# Mutating an antibody against ER membrane protein complex subunit 2

The starting design was an antibody Fv placed against a largely helical surface of ER membrane protein complex subunit 2 from Schizophora, possibly a single domain of that protein.

Target: MCALYFRKWREDNERRSNDVINLWEAVFEDKVIKTGNEKNLILEQVIVAALDTARLDIAEKCIKQLSSEFPGSLRVMKFKAMQLETMERYNDAVEVLDAIIAKNENNAAPRRRKVVILLARGRRIEAIKELNEYLKKFMSDQKAWIEL

Starting design: VH: DVQLQESGPSLVKPSQTLSLTCSVTGDSVTSNSWSWIRKFPGNRLEYMGYVISSGSTYYNPSLKSRISITRDTSKNQYYLDLNSVTTEDTATYYCANIFNGYWGQGTLVTVSA VL: DIVLTQSPATLSVTPGNSVSLSCRASQSVVGFLHWYQQKSHESPRLLIKYADTLVSGIPSRFSGSGSGTDFTLSINSVETEDFGMYFCQQDFQEPLTFGGGTKLEIK

This is the structural model for those sequences.
Amino acid sequence: MCALYFRKWREDNERRSNDVINLWEAVFEDKVIKTGNEKNLILEQVIVAALDTARLDIAEKCIKQLSSEFPGSLRVMKFKAMQLETMERYNDAVEVLDAIIAKNENNAAPRRRKVVILLARGRRIEAIKELNEYLKKFMSDQKAWIEL
Amino acid sequence: DVQLQESGPSLVKPSQTLSLTCSVTGDSVTSNSWSWIRKFPGNRLEYMGYVISSGSTYYNPSLKSRISITRDTSKNQYYLDLNSVTTEDTATYYCANIFNGYWGQGTLVTVSA
Amino acid sequence: DIVLTQSPATLSVTPGNSVSLSCRASQSVVGFLHWYQQKSHESPRLLIKYADTLVSGIPSRFSGSGSGTDFTLSINSVETEDFGMYFCQQDFQEPLTFGGGTKLEIK
Repeated sequence: MCALYFRKWREDNERRSNDVINLWEAVFEDKVIKTGNEKNLILEQVIVAALDTARLDIAEKCIKQLSSEFPGSLRVMKFKAMQLETMERYNDAVEVLDAIIAKNENNAAPRRRKVVILLARGRRIEAIKELNEYLKKFMSDQKAWIEL
Repeated sequence: DVQLQESGPSLVKPSQTLSLTCSVTGDSVTSNSWSWIRKFPGNRLEYMGYVISSGSTYYNPSLKSRISITRDTSKNQYYLDLNSVTTEDTATYYCANIFNGYWGQGTLVTVSA
Repeated sequence: DIVLTQSPATLSVTPGNSVSLSCRASQSVVGFLHWYQQKSHESPRLLIKYADTLVSGIPSRFSGSGSGTDFTLSINSVETEDFGMYFCQQDFQEPLTFGGGTKLEIK
């Protein structure tokens, strides 16, 4: 029953970070394993919500749970980078994003996230360099051109 | 290039505070994460803590409330204070940006009566 | 705390031969495992980051592999400058921890 709320919010593109966290804490944390096929999707949704609401305790617990099931996962590394960004460890987050890029150069999301972090830090020259590298590989991404 | 250099006393008496300075060149002390690590006799390394760009700190729970890491942006330095030392705190102390692999040369601090 | 157990404690090798050093974590660190070299009277030198990514300037005879709990540093055709201590280090979970080290020495 509670899993239907997570699914509905996901399918309707509704972040609802506070609602996700409230539902997770109130009822669902101890029962997520019983959701079967949706367990990992719900864990990922909770991680994003926890980071949005600065609940690093929840994010770390969920990331650790995913790491036990997927010990070599670039997806888990991505969530670690997001956690580091939320902790204001920006250079450390960039290092993890670079490691993800080195392992799968065809993944556009880590490169875009790197640019966002650099711009937010006022590192404009470095952000432009990174955006140019991104565009060499993914020329058709018109959203990246707007960021320049 | 980033360079780190530790400075401070080589001998400290038990119960006193160990105070070390790290001088950073080639990068700003406010633009990165800066750490203290120590190496005990017998080659055991212990991560002590760090300070990030915002000034927030993290300390290894094994050091509890004995540790303090601070910085001086005008001198581009950051500091270690370790209170109430014992002979078990005898070690080589390094300042580092461990995530990028930059380390100082290390300074041996002996705690002895 | 995540304990990193390195084996063997000492490894004797004739230059030109290849070796593998082991690091085992007490729980998964995913790919957040890094390798350092430390020679006598020197600072630690980062060799491999994120399990298998060679640091710029490090000779290609060094390589890393593994994920989760079991990691390996390999040195193909050991050279005389490679002798010294090797440490693994994890930064998946605080506190950051180091392995006990493997001493690589000339046979």

Numbering is sequential along each chain. Antibody residues are labelled VH or VL, and unlabelled residues are the target's. All structures and changes in binding described here were predicted, not measured.

VH sat over the loop holding Glu88 and Arg89 and the neighbouring Asn91 and Asp92. VL laid three aromatic rings across helices between Ile63 and Ala99, and formed salt bridges with Arg89, Glu95 and Lys103. Each mutant was compared with the template, the best design up to that point.

## 1. VL Val30Tyr and VL Gly31Leu

This CDR-L1 pair was predicted to weaken binding greatly. VL Val30 had rested against Ser67 and Val76, while VL Gly31 only grazed Pro71. The mutant had no reliable pose. Two larger side chains may have crowded the loop, though neither could be blamed individually.

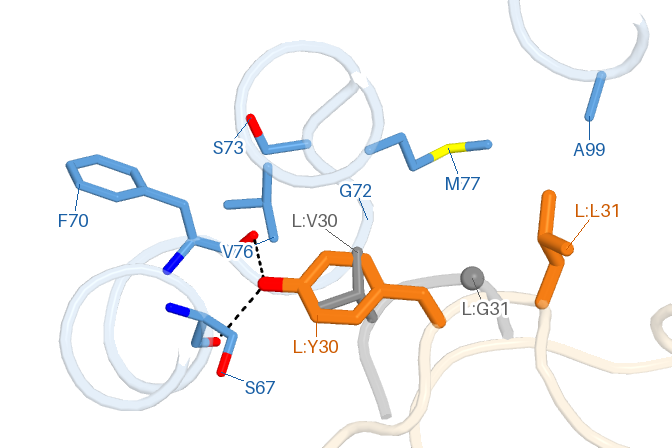
VL Val30Tyr and VL Gly31Leu near Ser67, Val76 and Met77, with old side chains gray, new ones orange and target residues blue. In every panel, a dashed line is a polar contact in that particular model; the description keeps to bonds found in a majority of the models.

## 2. VL Phe92Arg

Arginine at this CDR-L3 position was computed to be highly unfavorable. The phenylalanine had packed against Ile63 and Ser67, its backbone hydrogen-bonded to Lys80. No dependable pose emerged, but trading a nonpolar ring for a positive charge near Lys64 and Lys80 plausibly cost packing and added repulsion.

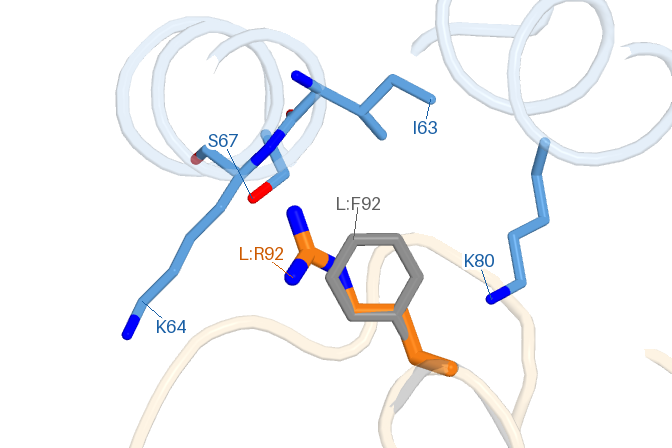
VL Phe92Arg overlaid on the template's pose, with Ile63, Lys64, Ser67 and Lys80.

## 3. VH Ser33Gly and VH Tyr50Phe

Together, these mutations were predicted to be strongly deleterious. Each removed a hydroxyl from a hydrogen-bonding residue: VH Ser33 in CDR-H1 had bonded to Asp92, and VH Tyr50 in CDR-H2 to Arg89. The mutant's placement was uncertain, and either loss could have been responsible.

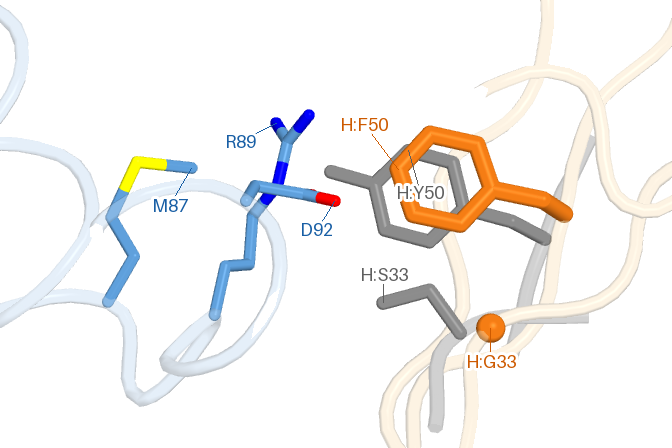
VH Ser33Gly and VH Tyr50Phe beside Met87, Arg89 and Asp92.

## 4. VL Lys49Tyr

Predicted binding fell sharply with this framework mutation. The lysine had formed a salt bridge with Glu95, which neutral tyrosine cannot reproduce. Although the mutant could not be placed with confidence, the result suggested that this charge pair mattered.

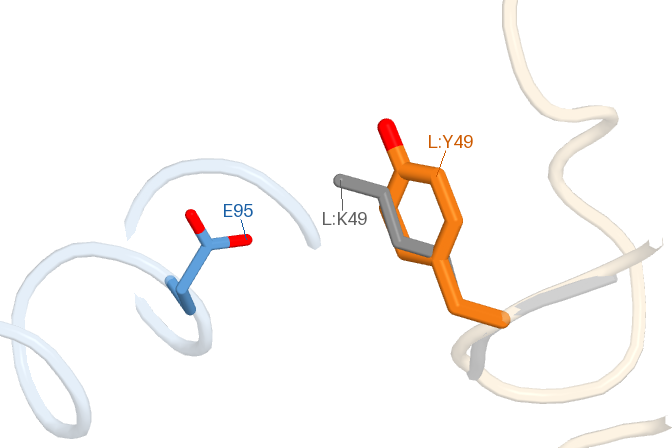
VL Lys49Tyr overlaid on the template's pose, with Glu95.

## 5. VH Ser33Leu

This mutation was predicted to weaken binding severely. Leucine could not replace the serine's hydrogen bond to Asp92, and no trustworthy pose was found. Along with the earlier glycine mutant, this suggested that a small polar group suited the spot.

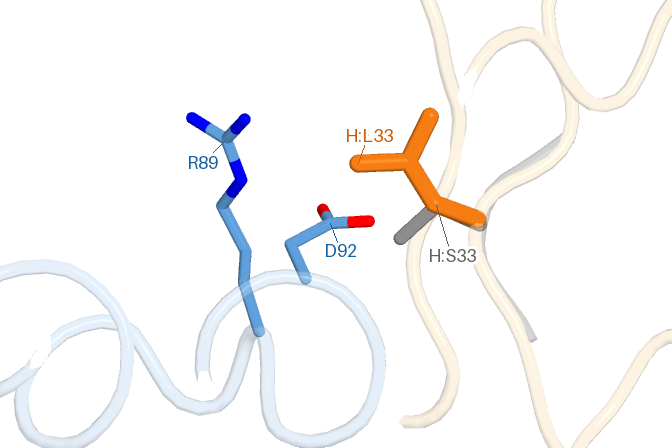
VH Ser33Leu overlaid on the template's pose, with Arg89 and Asp92.

## 6. VH Phe99Lys and VL Phe92Asp

The combination was computed to be very unfavorable. VH Phe99 in CDR-H3 had lain against Arg89 and Asp92, and VL Phe92 against Ile63 and Ser67. The pose was unresolved, but any pairing of the new charges with Asp92 or Lys80 apparently could not make up for losing both rings.

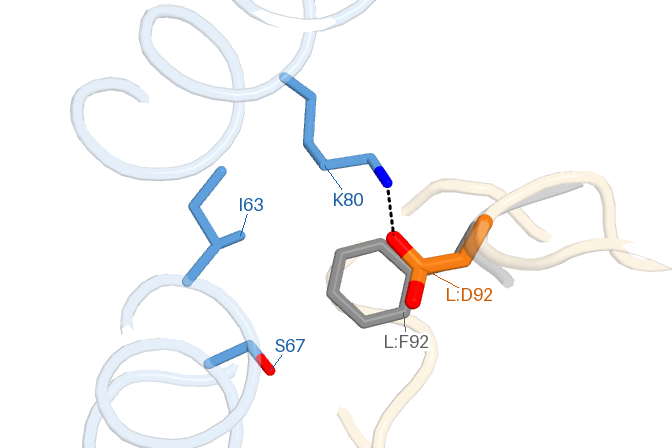
VL Phe92Asp beside Ile63, Ser67 and Lys80.

## 7. VH Ser31Gln and VL Tyr50Met

These two mutations were predicted to weaken binding. VH Ser31 in CDR-H1 had bonded to Asn91 through its backbone, while VL Tyr50 in CDR-L2 had covered Glu95, Val96 and Ala99. With no reliable pose, the contacts could not show which mutation was costly.

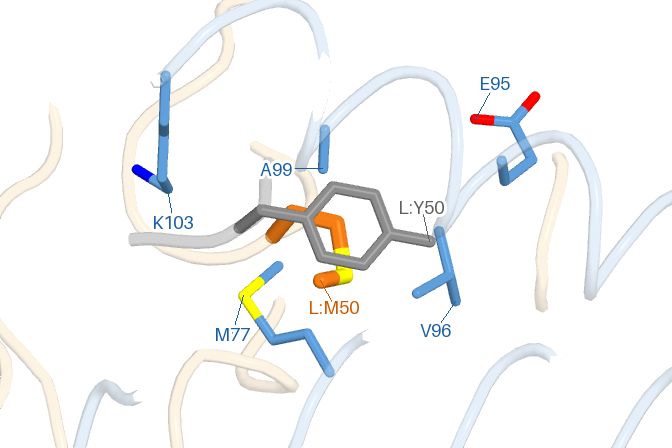
VL Tyr50Met among Met77, Glu95, Val96, Ala99 and Lys103.

## 8. VL Asp52Ile and VL Phe92Val

This pair was predicted to be highly deleterious. Isoleucine removed the CDR-L2 charge that had paired with Lys103, and valine offered less surface to Ile63 and Ser67 than the ring had. Both were plausible costs, though the mutant's pose remained in doubt.

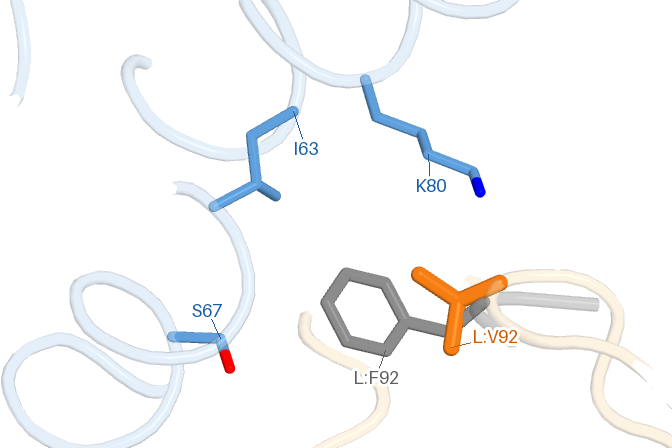
VL Phe92Val overlaid on the template's pose, with Ile63, Ser67 and Lys80.

## 9. VH Ser31Asp and VL Val30Asn

This double mutant was predicted to strengthen binding. VH Asp31 kept the backbone bond to Asn91 and added a salt bridge to Arg121. VL Asn30 still packed against Val76, though no longer against Ser67. New hydrogen bonds also joined VL Ser28 to Ser67 and VL Gln93 to Lys64. The gain could not be assigned to either mutation, and both entered the template.

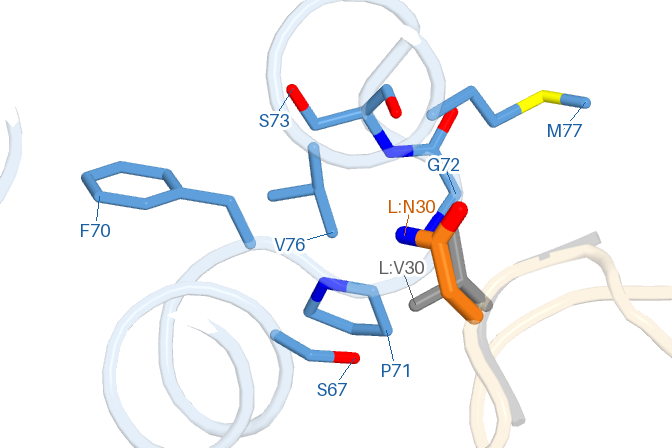
VL Val30Asn beside Ser67, Pro71, Ser73 and Val76.

## 10. VL Phe32Pro and VL Phe92Val

Replacing these two rings was computed to be strongly unfavorable. VL Phe32 in CDR-L1 had packed against Met77, Lys80 and Val96, and VL Phe92 against Ile63 and Ser67. No confident placement was obtained. The smaller side chains probably left gaps, and proline may have distorted its loop.

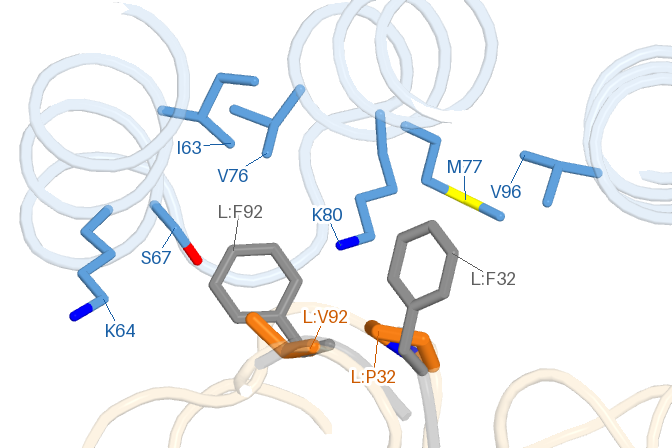
VL Phe32Pro and VL Phe92Val overlaid on the template's pose, with Ile63, Met77, Lys80 and Val96.

## 11. VL Tyr50Met

On its own, this mutation was predicted to be deleterious. In the current template, the tyrosine touched Met77, Val96 and Ala99 and bonded to Lys103 through its backbone. Methionine retained only the Ala99 contact. VH Phe99 gained packing on Glu95, but VL Gln93 let go of Lys64. A flexible hydrophobic chain seemed a poor substitute for the broad ring.

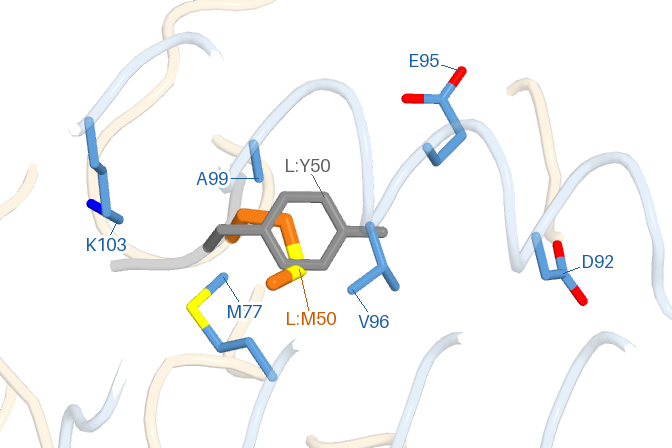
VL Tyr50Met with Met77, Val96, Ala99 and Lys103.

## 12. VL Asn30Pro and VL Tyr50Asn

A large loss of binding was predicted for this pair. VL Asn30 had rested on Val76, and VL Tyr50 had spanned Met77, Val96 and Ala99. The pose was uncertain, but asparagine was probably too small and polar for the tyrosine's patch, and proline may have strained CDR-L1.

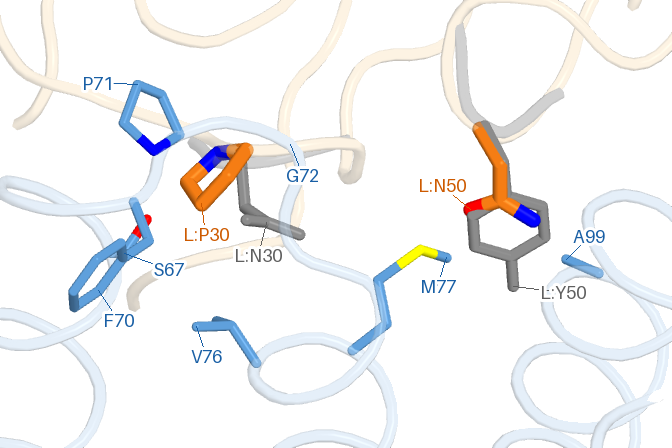
VL Asn30Pro and VL Tyr50Asn overlaid on the template's pose, with Val76, Met77 and Ala99.

## 13. VL Gly31Leu

Alone, this mutation was predicted to be beneficial. The glycine had made no lasting contact, whereas leucine packed against Gly72, Met77 and Lys103, apparently filling vacant space. VL Asn30 also gained a hydrogen bond to the Ser73 backbone. The same leucine had been in the first mutant, so the trouble there may have come from its bulky tyrosine neighbour. VL Leu31 joined the template.

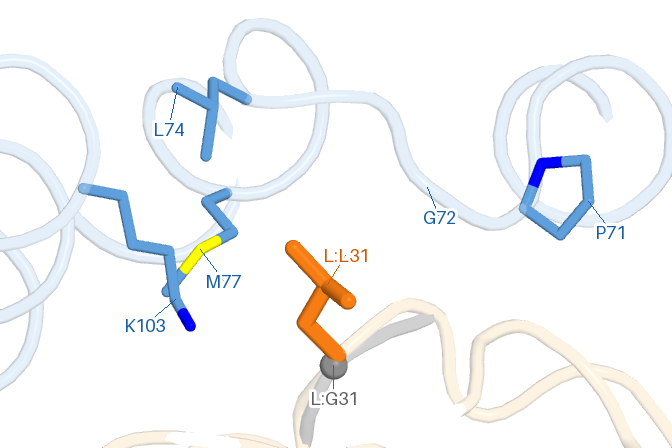
VL Gly31Leu beside Gly72, Met77 and Lys103.

## 14. VH Tyr58Asn and VL Tyr50Glu

These mutations were computed to be very unfavorable. In CDR-H2, VH Asn58 lost the tyrosine's contact with Met87, and VH Ile52 came away from Arg89. VL Glu50 still touched Met77 and Ala99 but lost Val96 and brought a negative charge close to Glu95. Lost packing and repulsion may both have contributed.

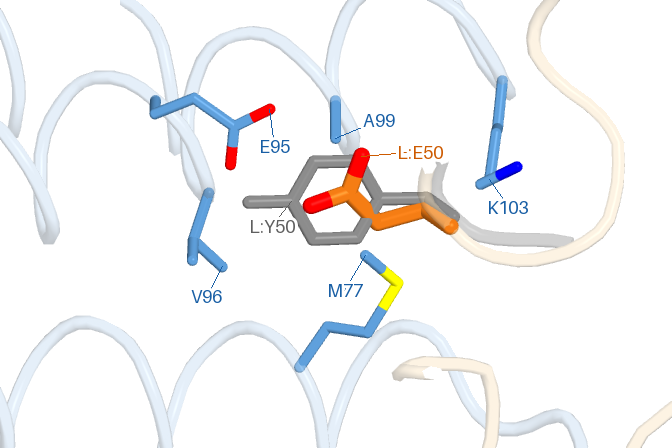
VL Tyr50Glu near Met77, Glu95, Val96 and Ala99.

## 15. VH Tyr58Leu and VL Phe92Tyr

Binding was predicted to weaken greatly in this mutant. VH Leu58 made no steady contact with Met87. VL Tyr92 held on to Lys80 but lost Ile63 and Ser67, perhaps because its hydroxyl fitted poorly. Packing of VH Phe99 on Arg89 and a backbone bond from VL Asn30 to Ser67 also disappeared. The two mutations' effects could not be separated.

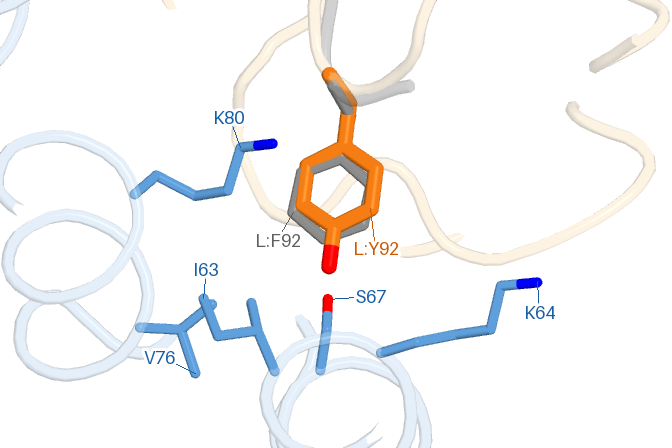
VL Phe92Tyr beside Ile63, Ser67 and Lys80.

## 16. VH Phe99Trp

Tryptophan here was predicted to be essentially neutral. It packed against Arg89 and Asp92 as phenylalanine had, so the larger ring seemed to fit without adding anything. The template kept phenylalanine.

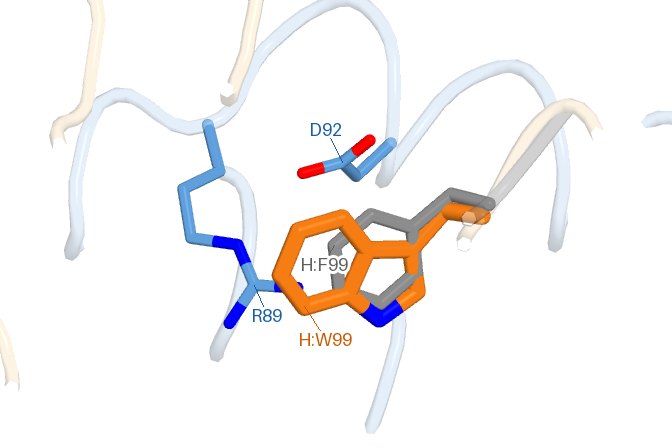
VH Phe99Trp against Arg89 and Asp92.

## 17. VH Asn100Arg and VL Thr53Ile

This combination was predicted to strengthen binding. In CDR-H3, VH Arg100 preserved the asparagine's packing on Glu95 and added a salt bridge to it. In CDR-L2, the threonine had only brushed Lys103, whereas VL Ile53 packed against both Ala99 and Lys103. Either or both could explain the gain, and both were kept.

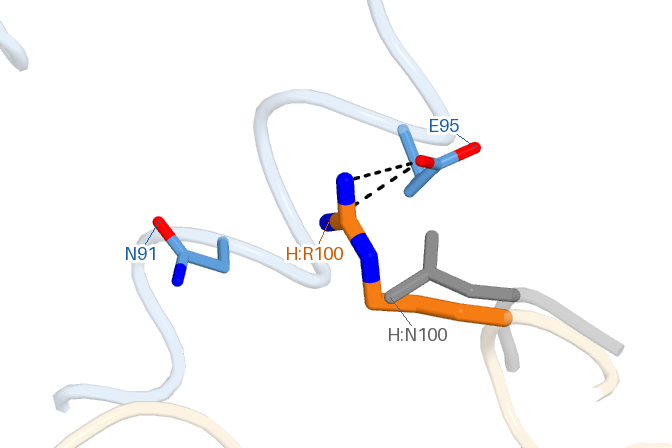
VH Asn100Arg beside Asn91 and Glu95.

## The final design

The best design carried VH Ser31Asp and Asn100Arg with VL Val30Asn, Gly31Leu and Thr53Ile. It was predicted to bind far better than the start, with a confidently modelled interface, although the salt bridge from VH Asp31 to Arg121 was no longer seen.

Final design: VH: DVQLQESGPSLVKPSQTLSLTCSVTGDSVTDNSWSWIRKFPGNRLEYMGYVISSGSTYYNPSLKSRISITRDTSKNQYYLDLNSVTTEDTATYYCANIFRGYWGQGTLVTVSA VL: DIVLTQSPATLSVTPGNSVSLSCRASQSVNLFLHWYQQKSHESPRLLIKYADILVSGIPSRFSGSGSGTDFTLSINSVETEDFGMYFCQQDFQEPLTFGGGTKLEIK

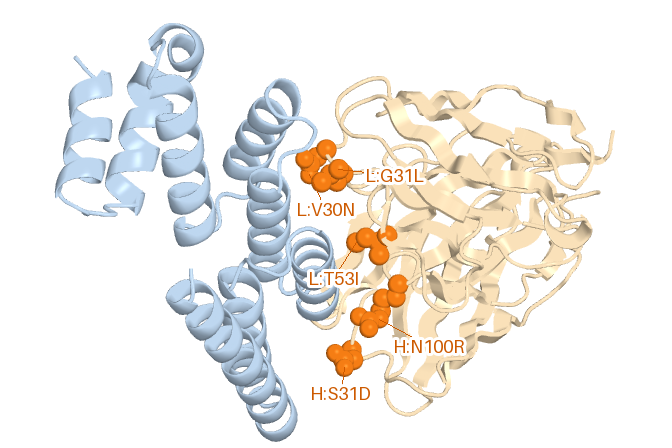
The final complex, with the target pale blue, the antibody pale orange and the mutated side chains as orange spheres.

## What this target wants from a binder

The predictions favored aromatic cover for the helices: VL Phe92 over Ile63 and Ser67, VL Tyr50 over Met77, Val96 and Ala99, and probably VL Phe32 between them. Aliphatic side chains suited nearby spots that had made little contact, most clearly VL Leu31 and possibly VL Ile53. VL Asn30 offered hydrogen bonds to the Pro71 to Ser73 loop.

Around Arg89 and Asp92, the favored designs had a small hydroxyl at VH 33, a ring at VH 99 and tyrosines at VH 50 and 58, though the tyrosines were never changed alone. They also matched the target's charges, with VL Lys49 and VH Arg100 facing Glu95, VL Asp52 facing Lys103 and VL Glu94 facing Arg89.

The changes to avoid, by these predictions, were shrinking or charging the interface rings, removing established hydrogen bonds or salt bridges, and placing like charges together.